Substitutions in a minibinder against a Brevundimonas HPF/RaiA family protein

The starting design is an 80-residue minibinder that rests a strand and a helix against its target, an HPF/RaiA family ribosome-associated protein from Brevundimonas sp. Every structure and binding effect here is a model prediction, and experiments might show something different.

Target sequence: MEILINTSNAVDGTGGFADAMKATARSRLSRFADRLTRVELHFSDHSAQREVGNDKRCAVEARLAGGDPITVTDEAETLDGAASGALSKMTTALERHIGKSTNRKGH

Starting binder sequence: SEEDLYLTEEDIREFRRLAREAAREAARRGEELFEFEFRGFRFVADTEGFLRNPEMQRFMLNILLRQYRRRARERAAAAQ

This is the structural model for those sequences.
Amino acid sequence: MEILINTSNAVDGTGGFADAMKATARSRLSRFADRLTRVELHFSDHSAQREVGNDKRCAVEARLAGGDPITVTDEAETLDGAASGALSKMTTALERHIGKSTNRKGH
Amino acid sequence: SEEDLYLTEEDIREFRRLAREAAREAARRGEELFEFEFRGFRFVADTEGFLRNPEMQRFMLNILLRQYRRRARERAAAAQ
């Protein structure tokens, strides 16, 4: 599973932030690692001059092996929060998508 | 095919229509997440966040545009 971090104009995506987000994504998606070829996180900052509101965004694009990508988006007050929310929603989407195409047998 | 490589204005209108319809249907069902598929690309988002926030709608369109550009690059690379 290859993990890529992309940032927009208002987000500094270099150094420790990118490394931390790769580690977080790898940890959160680890149980899907054999089903995913690429995971890409896209960050942007839409801070209008407001202090209130969820102005940080993250999109997680996950490409299934031999399949089409699934993209999840979320927003929060922090970049970490947006990533956490988007990754959480991605695990839900992957469980539903993969669960429909797999067999469940005993324990 | 040619429609897999670029988006027309009609395609963008259809994308927005499908996204809004899926989000409205999810809202009617009380579902936290909605999803839809457009030309092999699947999208999932927070239902109320999408409906309330035109910036989220624009963000999702920008992601589709990146996916089309990637598809075109992948096809060019496979042809070599």
């Amino acid at each position: 599973m290859e993990i890529l971090i992309n940032t927009s104009n208002a987000v500094d995506g270099t150094g420790g932030f990118a490394d931390a987000m790769k580690a977080t994504a790898r940890s959160r998606l680890s149980r899907f690692a054999d089903r995913l070829t690429r995971v890409e996180l896209h960050f942007s900052d839409h801070s209008a001059q407001r202090e209130v509101g969820n102005d940080k965004r993250c999109a997680v694009e996950a490409r299934l092996a031999g399949g089409d990508p699934i993209t999840v988006t979320d927003e929060a007050e922090t970049l970490d929060g947006a990533a956490s929310g988007a990754l959480s929603k991605m695990t839900t989407a992957l469980e539903r998508h993969i669960g429909k195409s797999t067999n469940r047998k005993g324990h | 095919s040619e429609e897999d490589l670029y988006l027309t204005e009609e395609d963008i209108r259809e994308f927005r229509r499908l996204a809004r319809e899926a989000a409205r249907e999810a809202a009617r069902r009380g579902e936290e997440l909605f999803e839809f598929e457009f030309r092999g690309f699947r999208f999932v988002a927070d239902t109320e966040g999408f409906l309330r926030n035109p910036e989220m709608q624009r963000f999702m369109l920008n992601i589709l545009l990146r996916q089309y550009r990637r598809r075109a690059r992948e096809r060019a690379a496979a042809a070599q």

The binder's second strand pairs with the edge of the target's sheet: binder Arg42 and Val44 make backbone hydrogen bonds to target Pro69, Thr71 and Thr73. The binder's third helix lies across the face of that sheet, with Met56, Phe59 and Ile63 supplying nonpolar contact. Farther along it, binder Gln67, Arg70 and Glu74 meet a charged patch that includes target Glu40, Glu61 and Arg63. Each candidate makes a substitution in the binder and is compared with the incumbent, the best design so far.

The first candidate, M60L, is predicted to bind much more weakly than the starting design. Binder Met60, in the third helix, only grazes target Thr73, yet with leucine the model cannot place the binder reliably. So slight a contact does not explain the loss; the flexible methionine may help seat the helix within the binder itself.

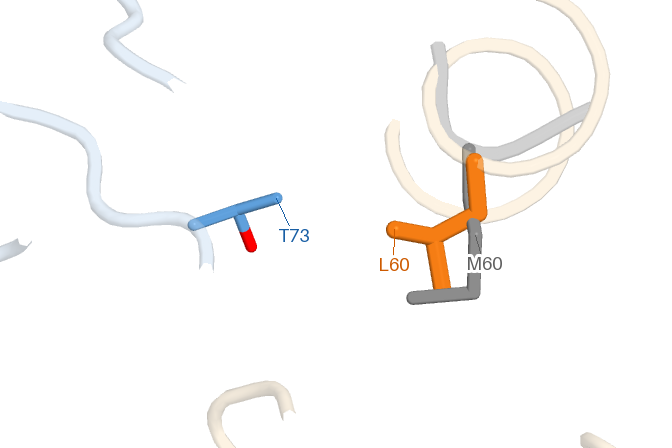
M60L beside target Thr73, with the old side chain in gray, the new one in orange and target residues in blue, as in all the close-ups. These views use one predicted model apiece and draw its polar contacts as dashes; a bond that most other predictions lack is treated as absent in the text.

With M56V, predicted binding is weaker. Binder Met56, near the start of the same helix, lies against target Arg57, Thr73, Asp74 and Glu75, and the valine version has no dependable bound arrangement. Valine is shorter, is poorly suited to helices and offers these polar neighbors no hydrogen bond, any of which could contribute.

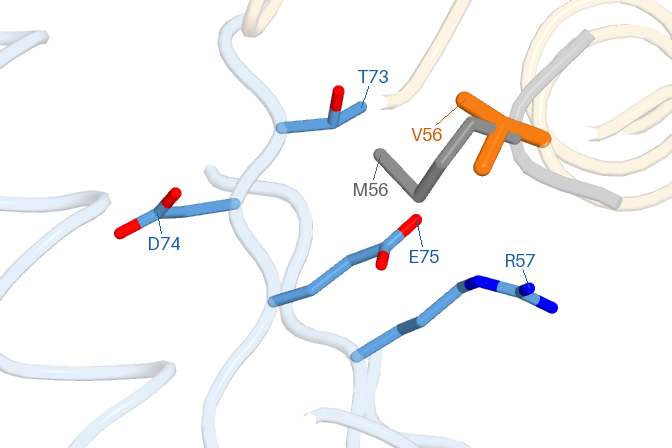
M56V with target Arg57, Thr73, Asp74 and Glu75.

D46W makes predicted binding far weaker. Binder Asp46, on the pairing strand, lightly brushes target Thr73 and Lys89. With tryptophan the docking becomes uncertain, perhaps because a large ring crowds a spot that held a small, charged side chain.

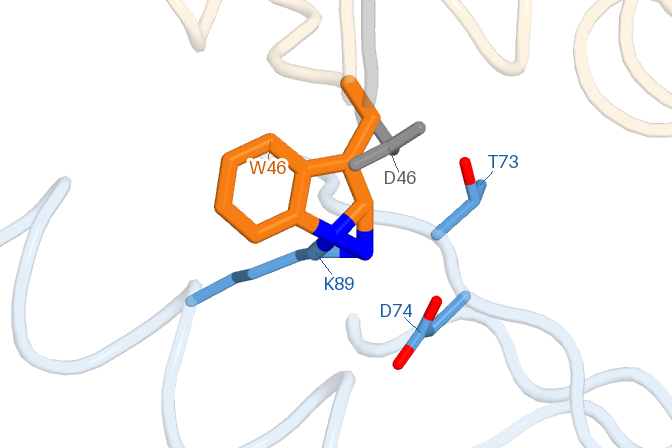
D46W with target Thr73, Asp74 and Lys89.

M56S makes predicted binding far stronger, and this candidate becomes the incumbent. Where methionine simply lay against the target, serine hydrogen-bonds to target Arg57 and Glu75. Elsewhere, binder Glu55 gains contact with target Gln49 and Glu51, and binder Glu74 forms a salt bridge with target Arg38. Since valine also shortens this side chain and fares worse, shrinking it is not enough; the likely advantage is a small hydroxyl group that suits charged surroundings.

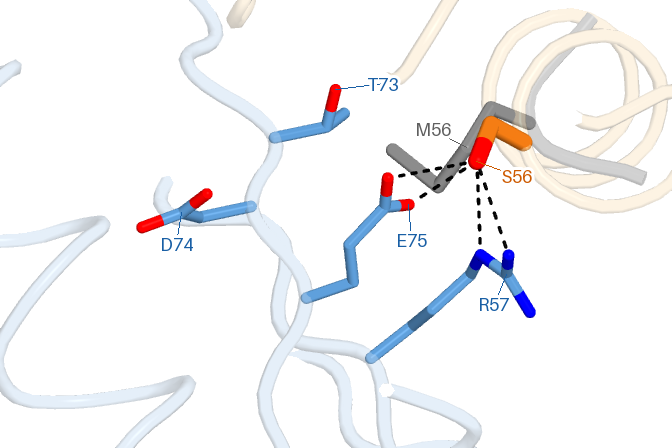
M56S with target Arg57, Thr73, Asp74 and Glu75.

Next comes F59E, with much weaker predicted binding. In the incumbent, the ring of binder Phe59 spreads from the third helix over target Ser44, His46, Arg57, Cys58, Ala59 and Thr73. Glutamate leaves the model unsure where the binder sits. It probably cannot replace that broad cover, and its charge would be costly to bury, even near an arginine.

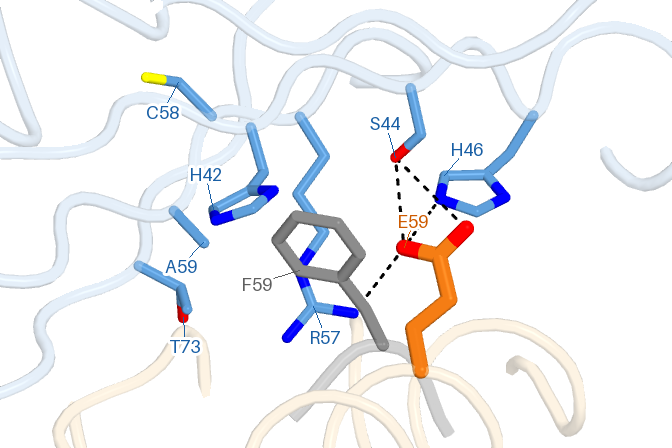
F59E with target His42, Ser44, His46, Arg57, Cys58, Ala59 and Thr73.

For V44Y, predicted binding is also far weaker. Binder Val44 pairs through its backbone with target Thr71 and Thr73 and rests against target Val72. Tyrosine keeps all of this and reaches target Ile70 and Ala93 too, but the distant salt bridge from binder Glu74 to target Arg38 disappears. The larger ring may shift the binder's seating enough to outweigh its added contact.

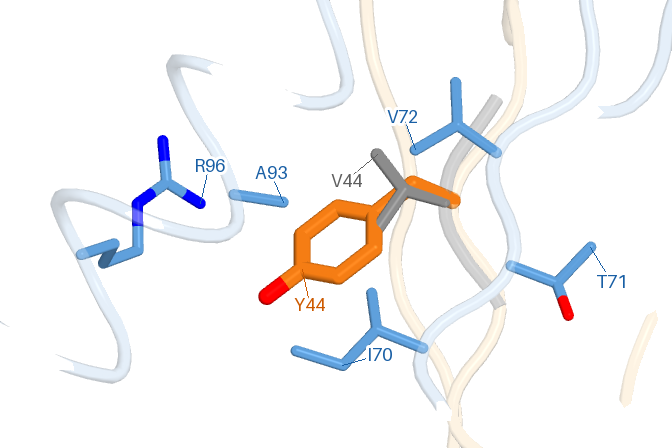
V44Y with target Ile70, Thr71, Val72, Ala93 and Arg96.

R70Y gives much weaker predicted binding. Binder Arg70, on the third helix, forms salt bridges with target Glu40 and Glu61, although it lies near the like-charged target Arg38. Tyrosine loses those bridges and only skims Arg38. The bridges from binder Arg66 to target Glu40 and binder Glu74 to target Arg38 go too, as does binder Glu55's contact with target Gln49. Arg70 appears to anchor a charge network worth more than the local repulsion costs.

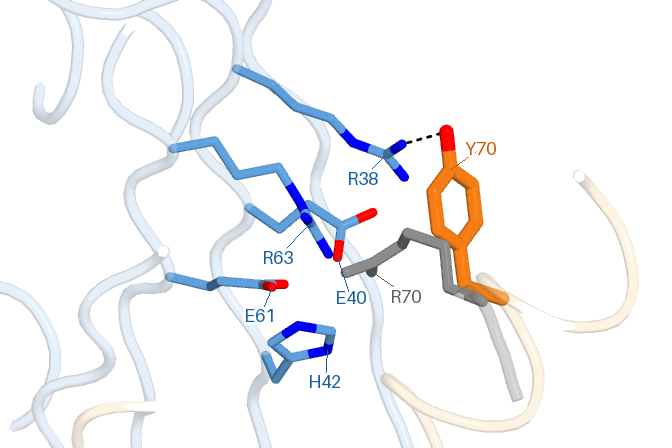
R70Y with target Arg38, Glu40, His42, Glu61 and Arg63.

The F43L candidate is predicted to bind far more weakly than the incumbent. Binder Phe43 sits in the middle of the pairing strand, against target Thr71. Leucine is also hydrophobic, but no reliable complex emerges with it, suggesting that the ring's size or flat shape matters.

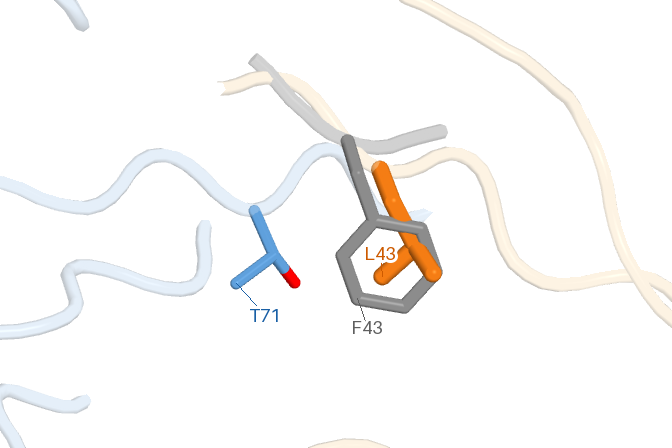
F43L beside target Thr71.

With F43N at the same position, predicted binding is again much weaker. The small, polar asparagine replaces the ring that met target Thr71, and the binder's placement becomes doubtful. Taken with the leucine result, this suggests that Phe43 fills space neither can, possibly supporting the binder's own fold as well.

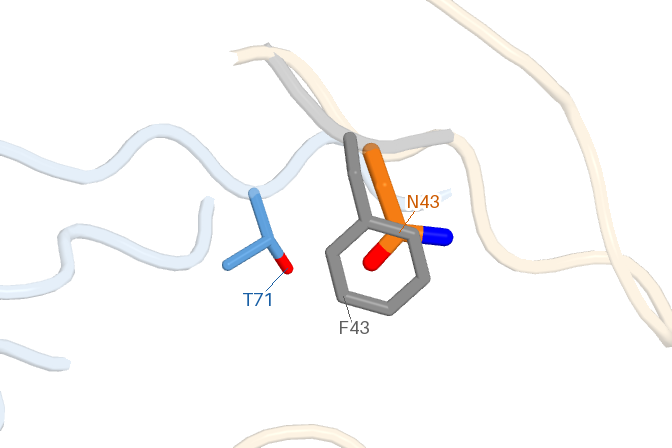
F43N beside target Thr71.

R42I makes predicted binding stronger and joins M56S in the incumbent. Binder Arg42 pairs through its backbone with target Pro69 and Thr71 and leans on target Ile70. Isoleucine preserves these contacts and adds target Asp68 and His97, although binder Arg66 loses a hydrogen bond to target His42. A branched, hydrophobic side chain favors strand geometry and plausibly makes a better neighbor for target Ile70.

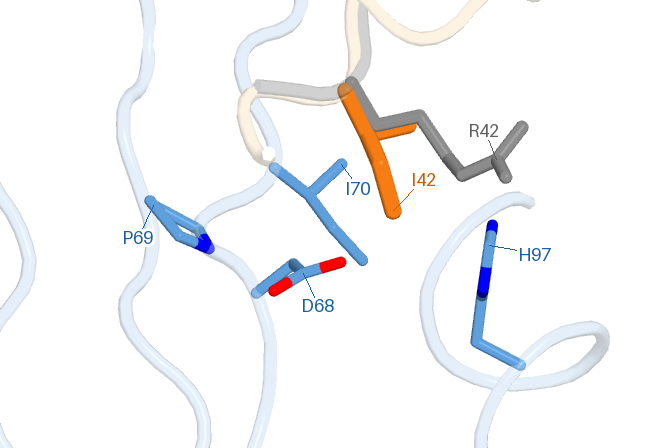
R42I with target Asp68, Pro69, Ile70 and His97.

One residue earlier on the strand, F41T leaves predicted binding much weaker. The ring of binder Phe41 rests on target Pro69, whereas threonine makes only glancing contact with Pro69 and Thr71. Binder Leu33 picks up contact with target Thr92, which does not compensate. Aromatic rings stack well on proline, and losing that fit is the likely cost.

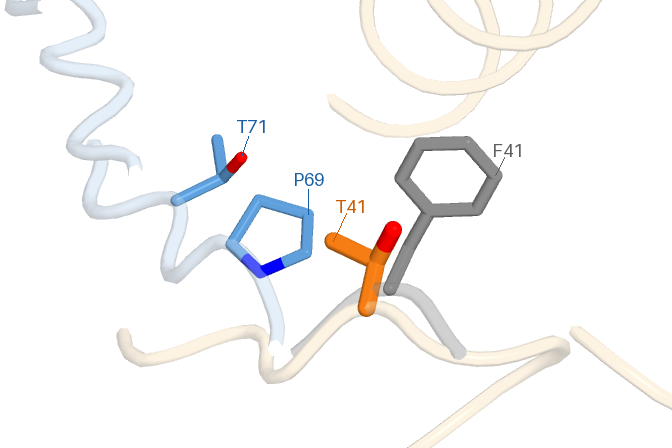
F41T with target Pro69 and Thr71.

V44Y is tried again, now with Ile42 in the binder, and predicted binding is weaker than the incumbent's. As before, tyrosine retains valine's backbone pairing and contact with target Val72 while reaching target Ile70 and Ala93. This time it also hydrogen-bonds to target His97, and binder Arg66 regains its bond to target His42. However, binder Ile42 loses touch with target Asp68, and binder Phe59 with target His46. In both backgrounds, the extra bulk seems to gain local contact at the expense of fit elsewhere.

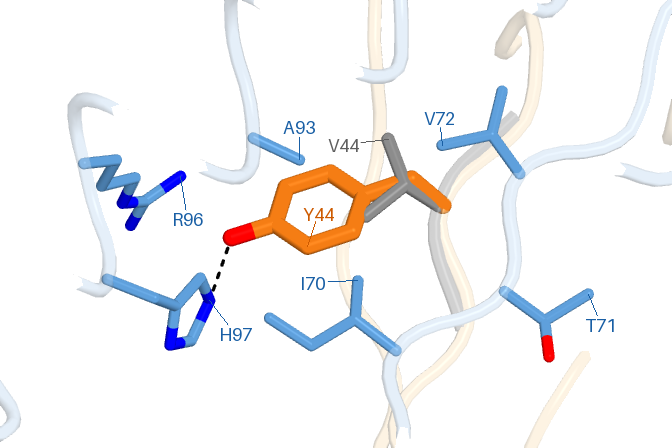
V44Y with target Ile70, Thr71, Val72, Ala93, Arg96 and His97.

F59L is predicted to bind much more weakly. In this incumbent, binder Phe59 covers target His42 along with its earlier patch around Cys58 and Ala59. With leucine the model finds no trustworthy placement, so removing the ring is costly even when no charge is introduced.

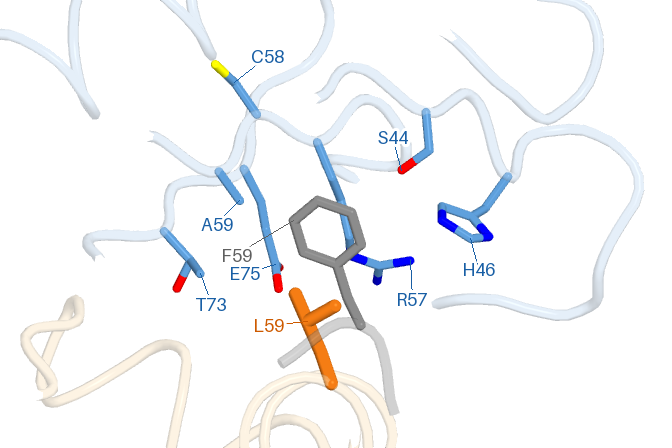
F59L with target Ser44, His46, Arg57, Cys58, Ala59, Thr73 and Glu75.

For F59I, predicted binding is likewise far weaker. Isoleucine takes the ring's place over the target's sheet, and the docking again becomes unreliable. Glutamate, leucine and isoleucine all lack a broad, flat face, which is probably what this patch of the target requires.

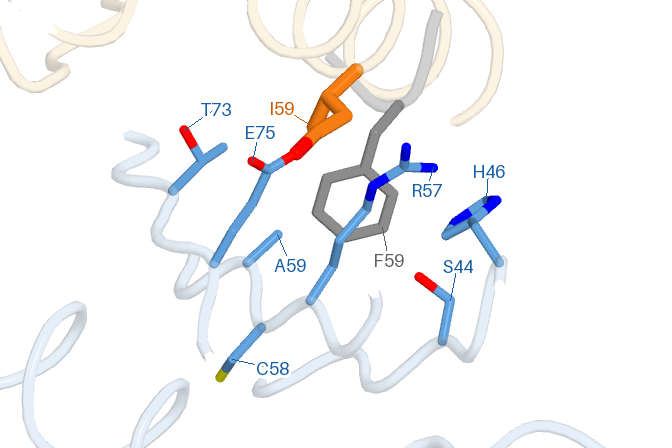
F59I with target Ser44, His46, Arg57, Cys58, Ala59, Thr73 and Glu75.

With R66Y, predicted binding is stronger, and the substitution is carried forward with M56S and R42I. Binder Arg66, on the third helix, has a salt bridge to target Glu40 and touches target His42. Tyrosine hydrogen-bonds to Glu40 instead and lays its ring against both residues. It probably helps by keeping a polar link while adding a rigid contact surface. The same exchange at binder position 70 loses its links to the target's glutamates, so the value of tyrosine depends on where it sits.

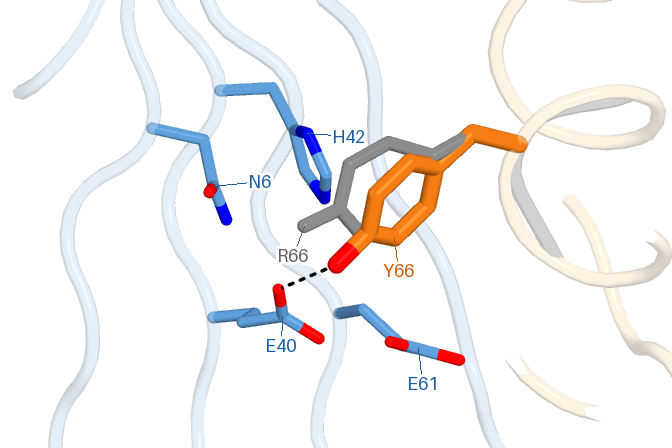
R66Y with target Asn6, Glu40, His42 and Glu61.

N53L yields much weaker predicted binding. Binder Asn53, in the loop before the third helix, is only loosely in touch with target Glu51 and Arg57, and leucine makes no lasting contact. Binder Glu55, Phe59 and Gln67 lose their links to target Glu51, Ser44 and Thr71, respectively, while binder Leu33 gains contact with target Thr92 and binder Tyr66 a hydrogen bond to target Asn6. Asparagine often caps the start of a helix, so replacing it may unsettle how this helix lies.

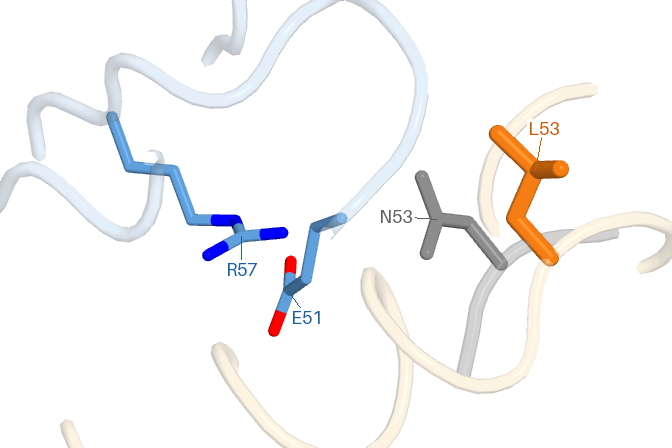
N53L with target Glu51 and Arg57.

The best design overall carries R42I, M56S and R66Y. Its interface is modelled with confidence, and its predicted binding is far stronger than that of the starting design.

Final binder sequence: SEEDLYLTEEDIREFRRLAREAAREAARRGEELFEFEFRGFIFVADTEGFLRNPESQRFMLNILLYQYRRRARERAAAAQ

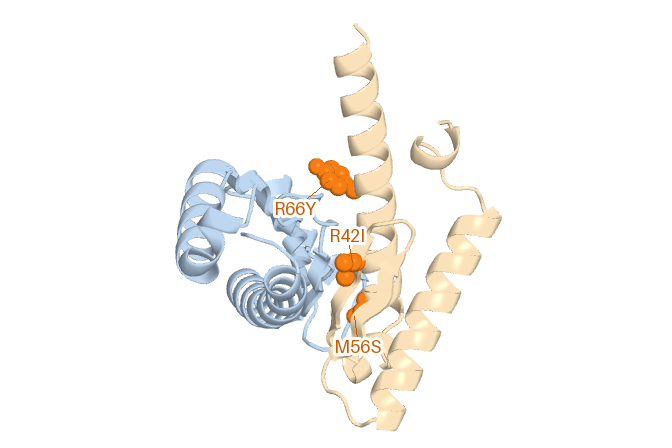
The whole final complex, with the target in pale blue, the binder in pale orange and the side chains that differ from the start as orange spheres.

Against this target, the predictions favor a binder strand that pairs with target Pro69, Thr71 and Thr73. Along that strand they favor phenylalanine at binder positions 41 and 43, a branched hydrophobic residue at 42 beside target Ile70, and compact valine at 44 against target Val72. On the helix, they favor a small hydrogen-bonding residue at binder position 56 near target Glu75, a flat aromatic ring at 59 over target Cys58 and Ala59, tyrosine at 66 against target Glu40 and His42, and a positive charge at 70 to bridge target Glu40 and Glu61.

The predictions disfavor trading the binder's interface phenylalanines for smaller side chains, putting bulky rings at binder positions 44 or 46, placing valine at 56 and removing the charge at 70. They also favor keeping binder Asn53 and Met60, where leucine greatly weakens predicted binding even though the original residues hardly meet the target.